# Fitting a minibinder to a Sigma-E family sigma factor

This site mixes two kinds of chemistry. Leucines and aromatic rings on the target's helices offer surface to bury, but charged side chains lie among them, and a binder has to cover the former without leaving the latter short of water or a partner. The target is an RNA polymerase sigma-70 factor of the Sigma-E family, from Nocardioides. All structures and outcomes here are computed, so real binding may differ.

Target sequence: MRSKRRDAEFSAWAADVQAQLLRKAYLLSGDQESARDLVQQVLLSTYLAWTRVDHPTAYARTSMLRAFFKMAKVSQRELPAETIPERIEQSHPTDERLTLLNVLAALPPRMRATVMLRFWDDLSVADTAAVLGCSEGTVKSATSRALAQLRRCLGEDFDVDLPLTTALGGTR

Starting binder: MEELIKRGNKLIKKAAKLLGAMGSKEFEENAKEIKEELEELIKEFEEAKAKGETNEEFMFVYELLRFLYKIIFA

Structure prediction before any mutation:
Amino acid sequence: MRSKRRDAEFSAWAADVQAQLLRKAYLLSGDQESARDLVQQVLLSTYLAWTRVDHPTAYARTSMLRAFFKMAKVSQRELPAETIPERIEQSHPTDERLTLLNVLAALPPRMRATVMLRFWDDLSVADTAAVLGCSEGTVKSATSRALAQLRRCLGEDFDVDLPLTTALGGTR
Amino acid sequence: MEELIKRGNKLIKKAAKLLGAMGSKEFEENAKEIKEELEELIKEFEEAKAKGETNEEFMFVYELLRFLYKIIFA
């Protein structure tokens, strides 16, 4: 009885948040396969913790970051034996989004997580610091550096070669 | 819904370009208009969402618009 109720509650929650988790995982990892792996790990760990956690969505957020940082460390240390299939990449985003997503994926992992927590999850500096296990000063510094990198890369990628008519719809 | 997605994608490009121009005169000249465009379009997305008129691409575009608004103006 309790096991069936647990499974039903988890399934309802998972159905409600799975798409949102996948979009967030894609923003963090930069590719669909890694994003699916992250969500799968998060759903499993949240299921195993279900009866112990009061706020499963908050638990899932921390779990996703933990899995993401582990993934990022492994990629740094391993020779690239498993290259991400290039055929999966850009089949979905349009040109308008691709530059933004690529620039975000180029941020160092902790900076990328910081901007996601601050501006995608809309967490305060204090709450972001608590989730990341660091000081508020560290969050502010990482945010500042991340914004500087985004600004620089987007300025370079959207140079004069972009259709001026789009910009001029507002400028001329 | 497809109309909103198309408008959203175009505004994402404009907003990303504005982000790249932060600290410049170009930013100061365009920021108010783009801020207002973001606010209006986000409201239209929220209205469509409240009616259940969504799909996965709609939601991703919506979340990107909100993300850019907060990065640039919050």
């Amino acid at each position: 009885m309790r096991s069936k109720r647990r499974d039903a509650e988890f399934s309802a929650w998972a159905a409600d948040v799975q798409a949102q988790l996948l979009r967030k995982a894609y923003l963090l990892s930069g590719d669909q396969e890694s994003a699916r792996d992250l969500v799968q790990q998060v759903l499993l760990s949240t299921y195993l913790a279900w009866t112990r956690v009061d706020h499963p969505t908050a638990y899932a957020r921390t779990s996703m970051l933990r899995a993401f940082f582990k993934m990022a460390k492994v990629s740094q240390r391993e020779l690239p034996a498993e290259t991400i299939p290039e055929r999966i990449e850009q089949s979905h985003p349009t040109d308008e989004r691709l530059t933004l997503l690529n620039v975000l994926a180029a941020l160092p992992p902790r900076m990328r997580a910081t901007v996601m927590l601050r501006f995608w999850d809309d967490l305060s500096v204090a709450d972001t610091a608590a989730v990341l296990g660091c000081s508020e000063g560290t969050v502010k510094s990482a945010t500042s550096r991340a914004l500087a990198q985004l600004r620089r890369c987007l300025g370079e990628d959207f140079d004069v070669d972009l259709p001026l008519t789009t910009a001029l719809g507002g400028t001329r | 819904m497809e109309e909103l997605i198309k408008r959203g994608n175009k505004l994402i490009k404009k907003a990303a370009k504005l982000l790249g121009a932060m600290g410049s005169k170009e930013f100061e000249e365009n920021a108010k208009e783009i801020k207002e465009e973001l606010e209006e379009l986000i409201k239209e997305f929220e209205e469509a969402k409240a009616k259940g008129e969504t799909n996965e691409e709609f939601m991703f575009v919506y979340e990107l618009l909100r993300f850019l608004y907060k990065i640039i103006f919050a």

The 74-residue binder meets the target through helices 1 and 3. Mutations are always in the binder, and the residues they contact are the target's. Each trial is compared with the working design, the best one so far.

## The end of helix 1 and the face of helix 3

Trial 1 combines G20F, E63R and K70R. G20, in helix 1, grazes target L154, while E63 and K70, in helix 3, form salt bridges with target R23 and D122. The change is predicted to hurt binding badly. No reliable complex emerges, but an arginine facing R23 and a ring in glycine's space are both plausible causes.

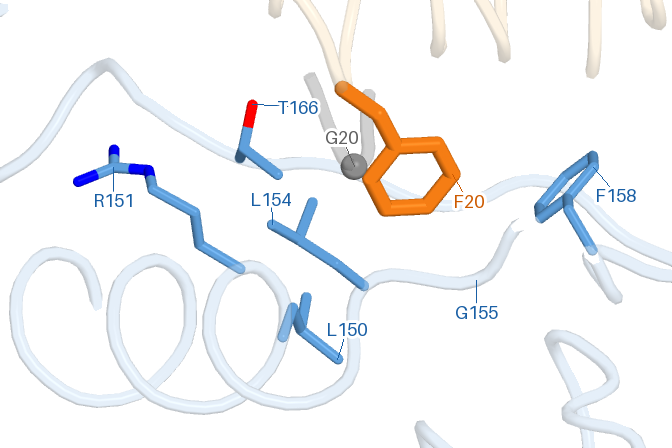
G20F near target R151, L154 and G155, with the old side chain gray, the new one orange and target residues blue. Here and below, any dashes link polar atoms that lie close in one sampled model; the description keeps to bonds found in a majority of the models.

Trial 2 tries N9D and G20A in helix 1, with I71M in helix 3. N9 hydrogen-bonds to target R97, G20 hardly reaches L154, and I71 lies against F119. Predicted recognition improves, and this becomes the working design. D9 forms a salt bridge with R97, A20 rests on L154, and M71 reaches L147 as well as F119. Better charge pairing and fuller nonpolar contact could both contribute.

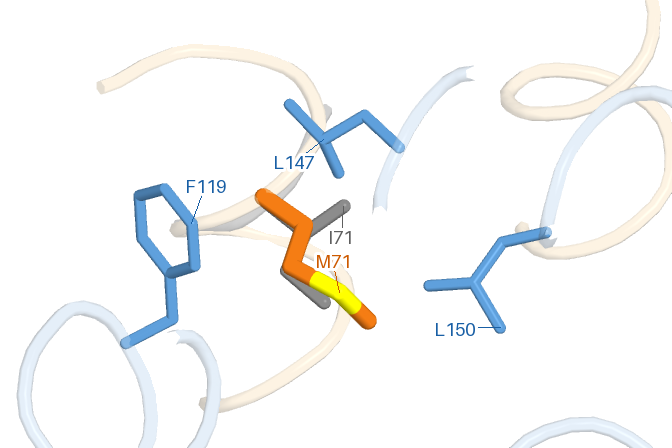
I71M with target F119, L147 and L150.

Trial 3 makes A20E, E63Q and M71R, replacing the contacts with target L154, R23 and F119/L147, respectively. Predicted binding is much weaker, with no dependable placement of the binder. Putting charges on two nonpolar patches while neutralizing R23's partner probably explains it.

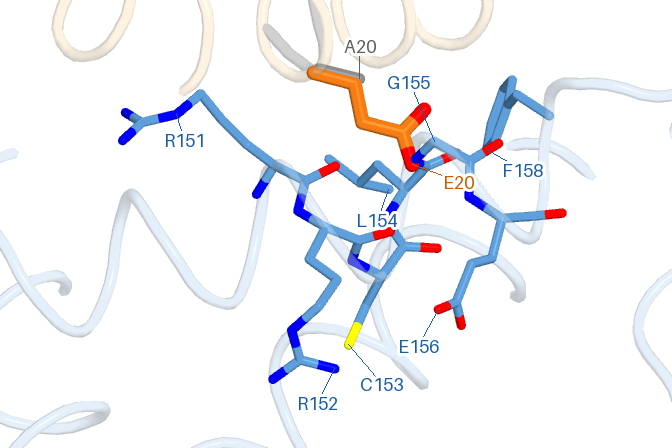
A20E laid onto the earlier design's pose, near target R151, L154 and G155.

Trial 4 brings K13I in helix 1, with L64W and F67I in helix 3. K13 touches target E96 and F158, L64 touches R97 and W120, and F67 sits among L27, L104, V115, F119 and W120. The change is expected to hurt binding severely. The complex is too uncertain to read, though tryptophan may crowd its site while isoleucine underfills the ring's pocket.

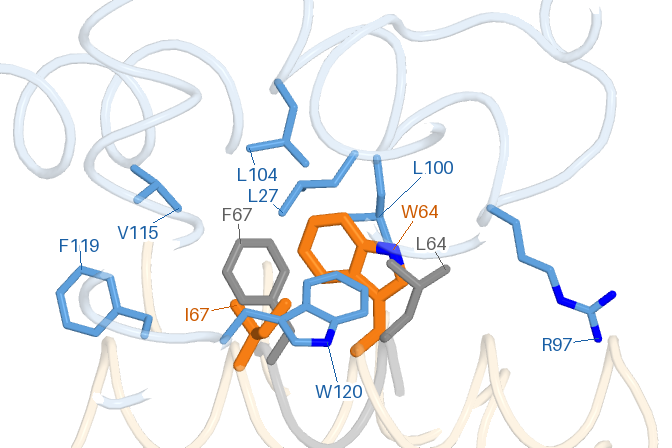
F67I and L64W with target L104, V115, F119 and W120.

## The rim and the area around target R23

Trial 5 tests K17W, E26I and K70V. K17, in helix 1, leans on target F158; E26, in helix 2, has no regular partner; and K70 pairs with D122. Modelled recognition is poorer than in the working design. W17 adds target L164 and I26 skims V160, but V70 keeps only F119. The added nonpolar contact may not repay the lost salt bridge.

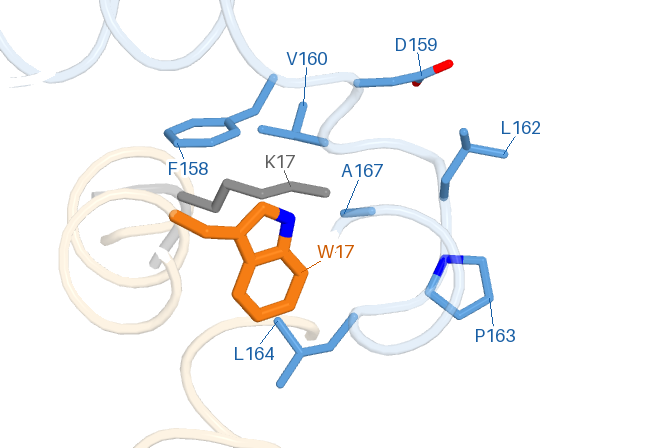
K17W with target F158, V160 and L164.

Trial 6 introduces D9T, F60Q and E63Q. D9 and E63 pair with target R97 and R23, and F60, in helix 3, covers R23, Y26, L101 and W120. Predicted binding drops sharply. The binder moves, T9 and Q60 make little or no contact, and Q63 offers R23 a hydrogen bond in place of a salt bridge. Losing charge pairs and nonpolar cover together is the likely cost.

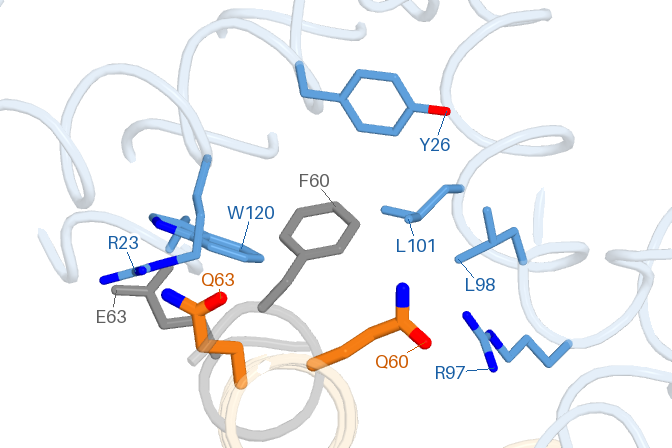
F60Q and E63Q with target R23, Y26, R97 and W120.

Trial 7 combines A16Y in helix 1 with M59F and E63K in helix 3. A16 touches target L154 and F158, while M59 and E63 both meet R23. The change is predicted to hurt binding greatly. In a displaced complex, Y16 hydrogen-bonds to the backbone of target E96 and L100, and K63 to that of W120. Both F59 and K63 leave R23, which fits repulsion between lysine and arginine.

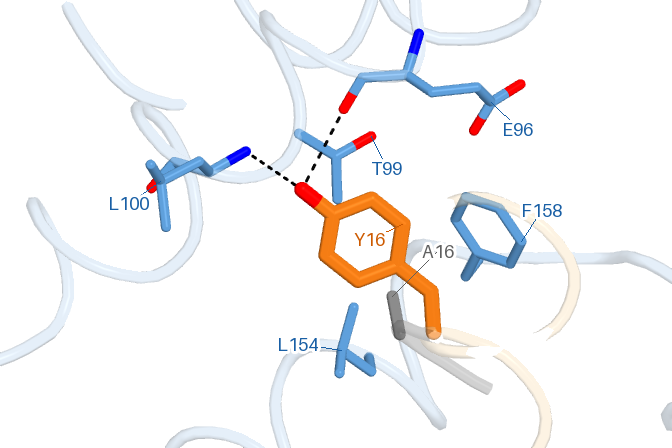
A16Y with target E96, T99, L100, L154 and F158.

Trial 8 makes K17M, E56Y and K70W. K17 contacts target F158, E56 in helix 3 pairs with R23, and K70 pairs with D122. Predicted recognition is far poorer. The binder settles differently, with M17 on target V160, Y56 on R23 and W70 against R118, F119 and T143. The rings find surface to cover, but apparently cannot replace the salt bridges.

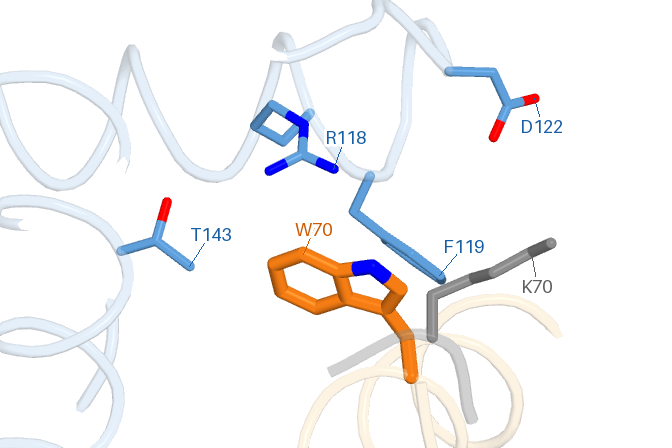
K70W with target R118, F119, D122 and T143.

Trial 9 tries K13I, E26Q and E63P. K13 lies against target E96 and F158, E26 is free, and E63 pairs with R23. Computed binding is greatly weakened. Q26 finds target L164, but I13 loses F158, and both P63 and binder E56 lack a salt bridge to R23. Proline, which has no backbone NH, may also distort helix 3.

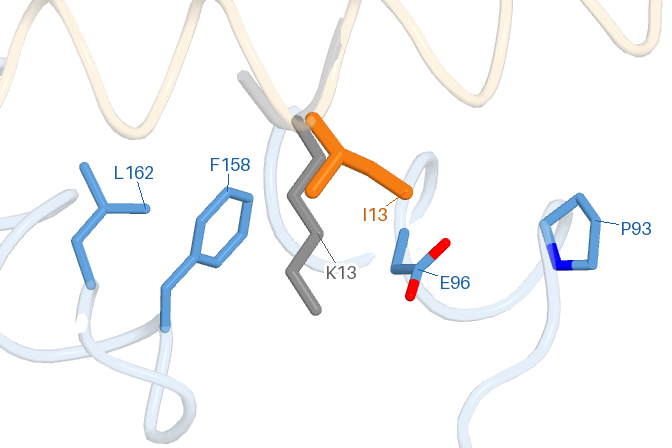
K13I with target P93, E96 and F158.

## The middle of helix 3 and its neighbors

Trial 10 brings E33M, F60L and L64F. E33, in helix 2, has no lasting contact, F60 spans target R23, Y26, L101 and W120, and L64 meets R97 and W120. The change is predicted to hurt binding. M33 just brushes target L168, and F64 spreads onto L27, L100 and L101, while L60 keeps only faint contacts. Moving the ring one turn along the helix seems to leave position 60 poorly fitted.

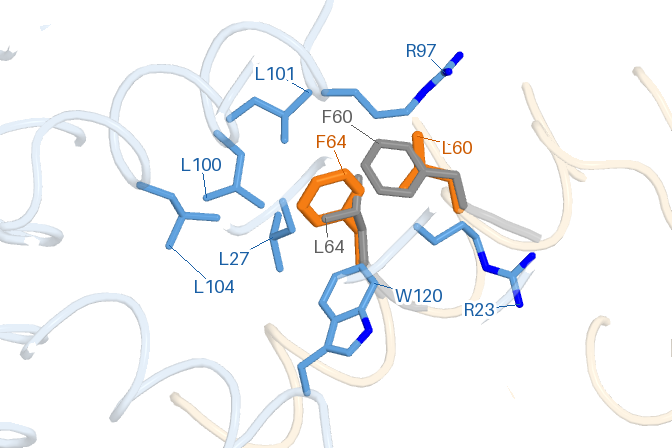
L64F and F60L with target R23, L27, R97, L100 and W120.

Trial 11 tests I34F, E57A and V61A. I34, in helix 2, has no regular target partner; E57 and V61, in helix 3, both touch R97, the former through a salt bridge. Modelled recognition is much poorer. F34 reaches target L168, but A57 is left with a backbone hydrogen bond and A61 hardly meets R97. That arginine probably benefits from both a countercharge and cover along its stem.

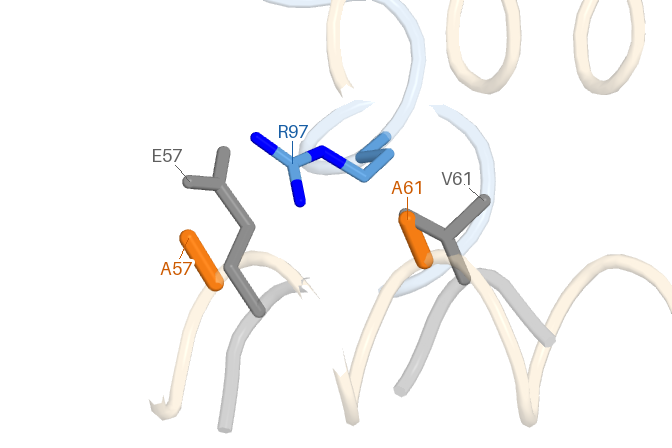
E57A and V61A with target R97.

Trial 12 combines L41A in helix 2, E63D, and A74S at the C terminus. Of the old residues, only E63 has steady contacts, with target R23 and W120. Predicted binding is about unchanged, and the working design stays. D63 keeps the salt bridge and the W120 contact, A41 remains off the interface, and S74 grazes F119. Charge seems to matter more than length at 63.

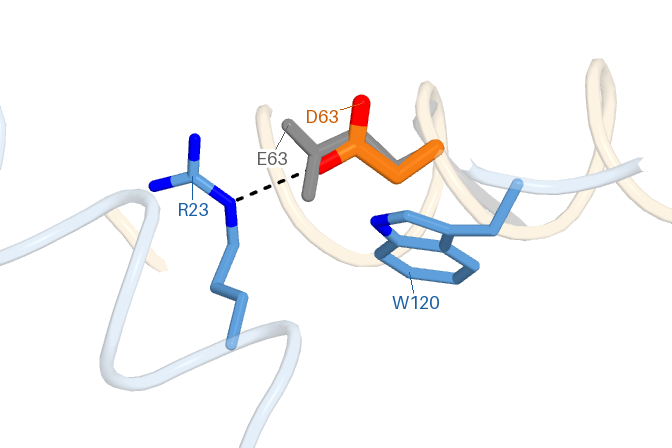
E63D with target R23 and W120.

## The patches around target L154 and F119

Trial 13 makes K13E, A20K and M71A. K13 touches target E96 and F158, A20 touches L154, and M71 touches F119 and L147. The change is expected to hurt binding badly. E13 lies against the like-charged E96, K20 trades L154 for G155, and A71 scarcely reaches L147. Repulsion and thinner nonpolar contact may both be at work.

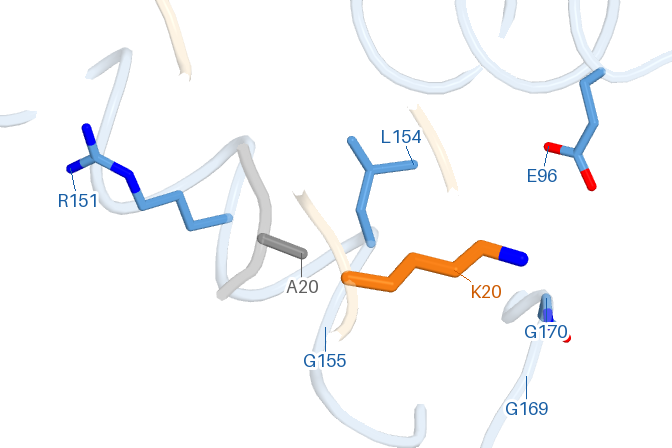
A20K with target R151, L154 and G155.

Trial 14 introduces L18F and L19I in helix 1, with E56P. L18 has no steady target contact, L19 rests on L154, and E56 pairs with R23. Predicted recognition is far poorer. F18 stays off the target and I19 keeps L154, but P56 loses the salt bridge and binder K17 leaves F158. Those losses may matter, though the contacts hardly explain so large a drop.

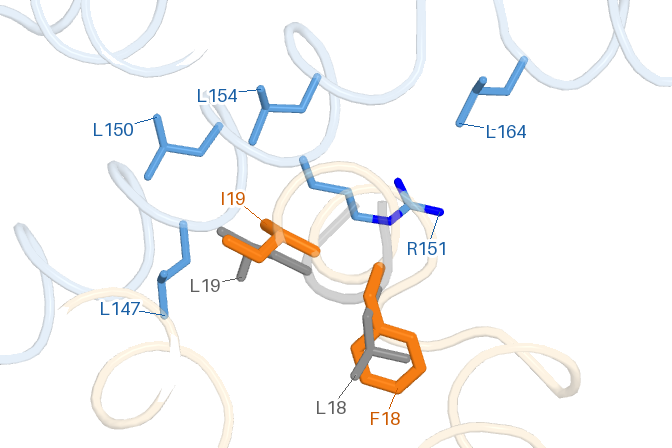
L19I and L18F with target L147, R151 and L154.

Trial 15 tries L19F, E63S and L64Y. L19 meets target L154, E63 pairs with R23, and L64 meets R97 and W120. Computed binding weakens greatly. F19 adds target L147, L150 and R151, and Y64 adds L27, L100 and a hydrogen bond to the R97 backbone. However, S63 gives up R23, and binder F60 loses L101 and W120, so the rings may gain contact at their neighbors' expense.

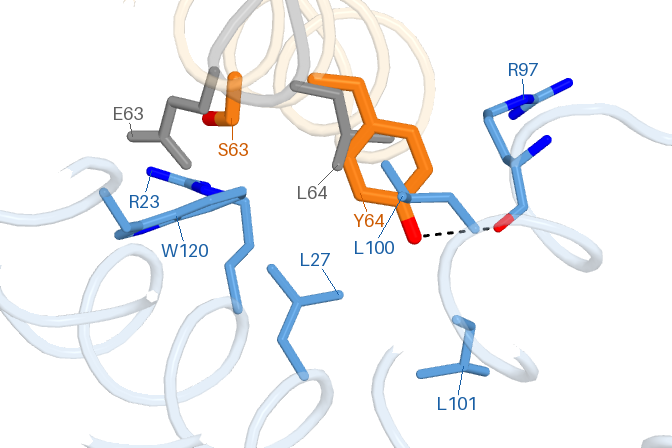
L64Y and E63S with target R23, L27, R97 and W120.

Trial 16 brings M59W, F67L and K70N. M59 lies on target R23, F67 fills the pocket beside F119 and W120, and K70 pairs with D122. The change is predicted to hurt binding severely. W59 stays on R23, but binder E56 and F60 lose it. L67 falls short of target L27 and V115, and N70 hydrogen-bonds to D122 and the F119 backbone. A looser pocket and lost charge pairs are likely causes.

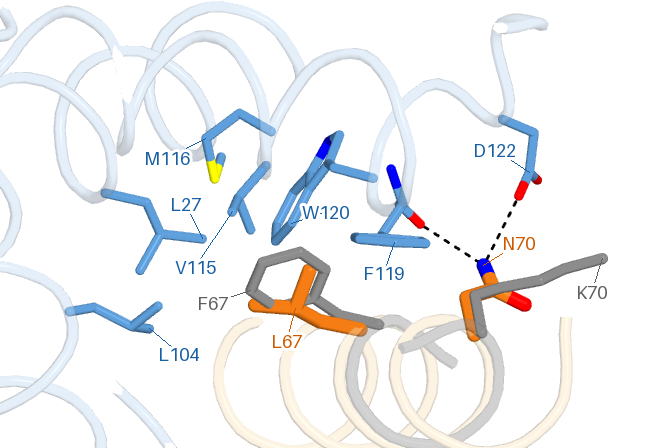
F67L and K70N with target V115, F119, W120 and D122.

## Target F158 and the surface near Y26

Trial 17 tests K17Y, E56K and F60H. K17 touches target F158, E56 pairs with R23, and F60 covers R23, Y26, L101 and W120. Modelled recognition is much poorer. Y17 keeps F158, but the binder repositions and neither K56 nor H60 holds a contact. Reversing the charge beside R23 and making position 60 polar probably loosen this end of helix 3.

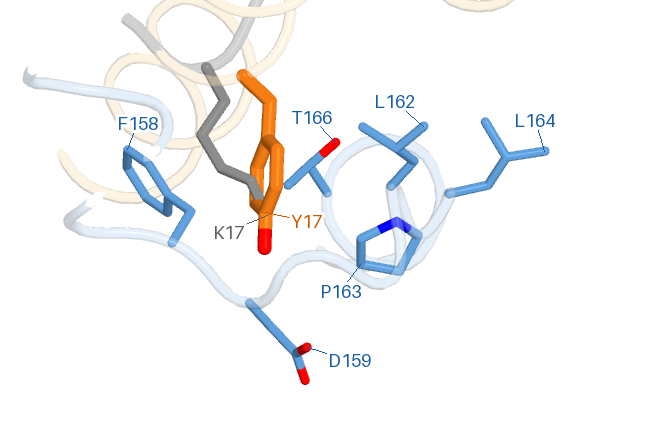
K17Y with target F158, L162 and L164.

Trial 18 combines A16L, F60M and L64I. A16 touches target L154 and F158, F60 spans R23, Y26, L101 and W120, and L64 meets R97 and W120. Predicted binding improves, and the mutations are kept. L16 adds target T99 and L100, M60 lies along R23, Y26 and L27, and I64 meets R97 and L100. Leucine may fill room that alanine leaves empty, and flexible methionine may fit where L60 does not, but their shares cannot be separated.

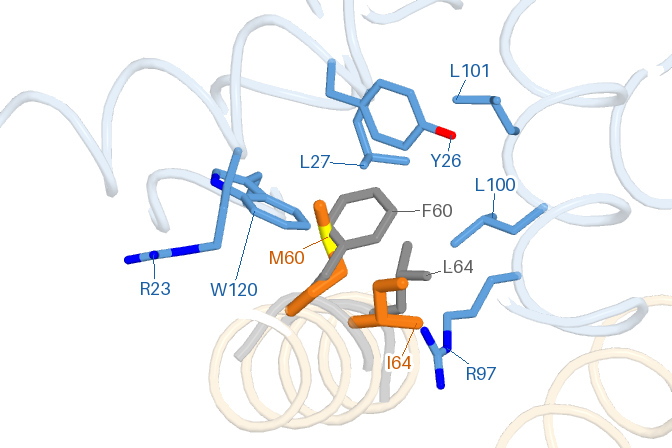
F60M and L64I with target R23, Y26, L27, R97 and L100.

## What the target wants

The best design overall comes from trial 18 and carries N9D, A16L, G20A, F60M, L64I and I71M. Its interface is confidently modelled, and it is predicted to bind better than the start.

Final binder: MEELIKRGDKLIKKALKLLAAMGSKEFEENAKEIKEELEELIKEFEEAKAKGETNEEFMMVYEILRFLYKMIFA

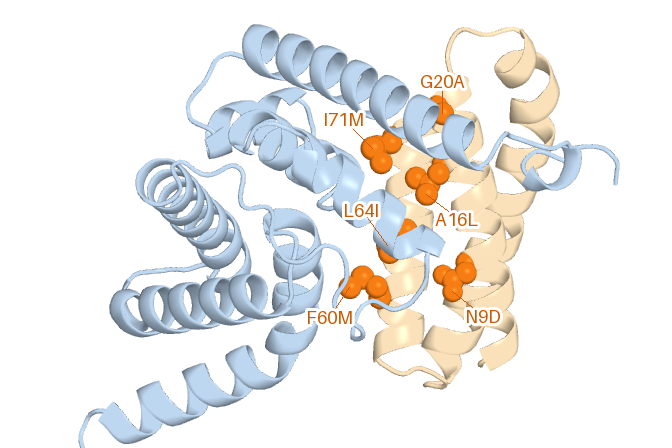
The final complex, with the target pale blue, the binder pale orange and side chains that differ from the start as orange spheres.

The predictions favor a fitted nonpolar center bordered by charge pairs. On helix 1, that means leucine at 16 against target T99, L100, L154 and F158, with L19 and a small alanine at 20 against L154. On helix 3, it means methionine at 60, aliphatic residues at 61 and 64, phenylalanine at 67 in the pocket by F119 and W120, and methionine at 71 reaching L147.

Around that center, the models prefer acids at 56 and 63 for target R23, with either E or D at 63, acids at 9 and 57 for R97, and lysine at 70 for D122. D9 also sits near target E96, a possible repulsive cost.

The predictions disfavor removing or reversing those charges, prolines in helix 3, aromatics at 64, bulky or charged residues at 20, polar residues at 60, and a smaller side chain at 67. Every trial changes several positions together, so each single-residue preference remains an inference.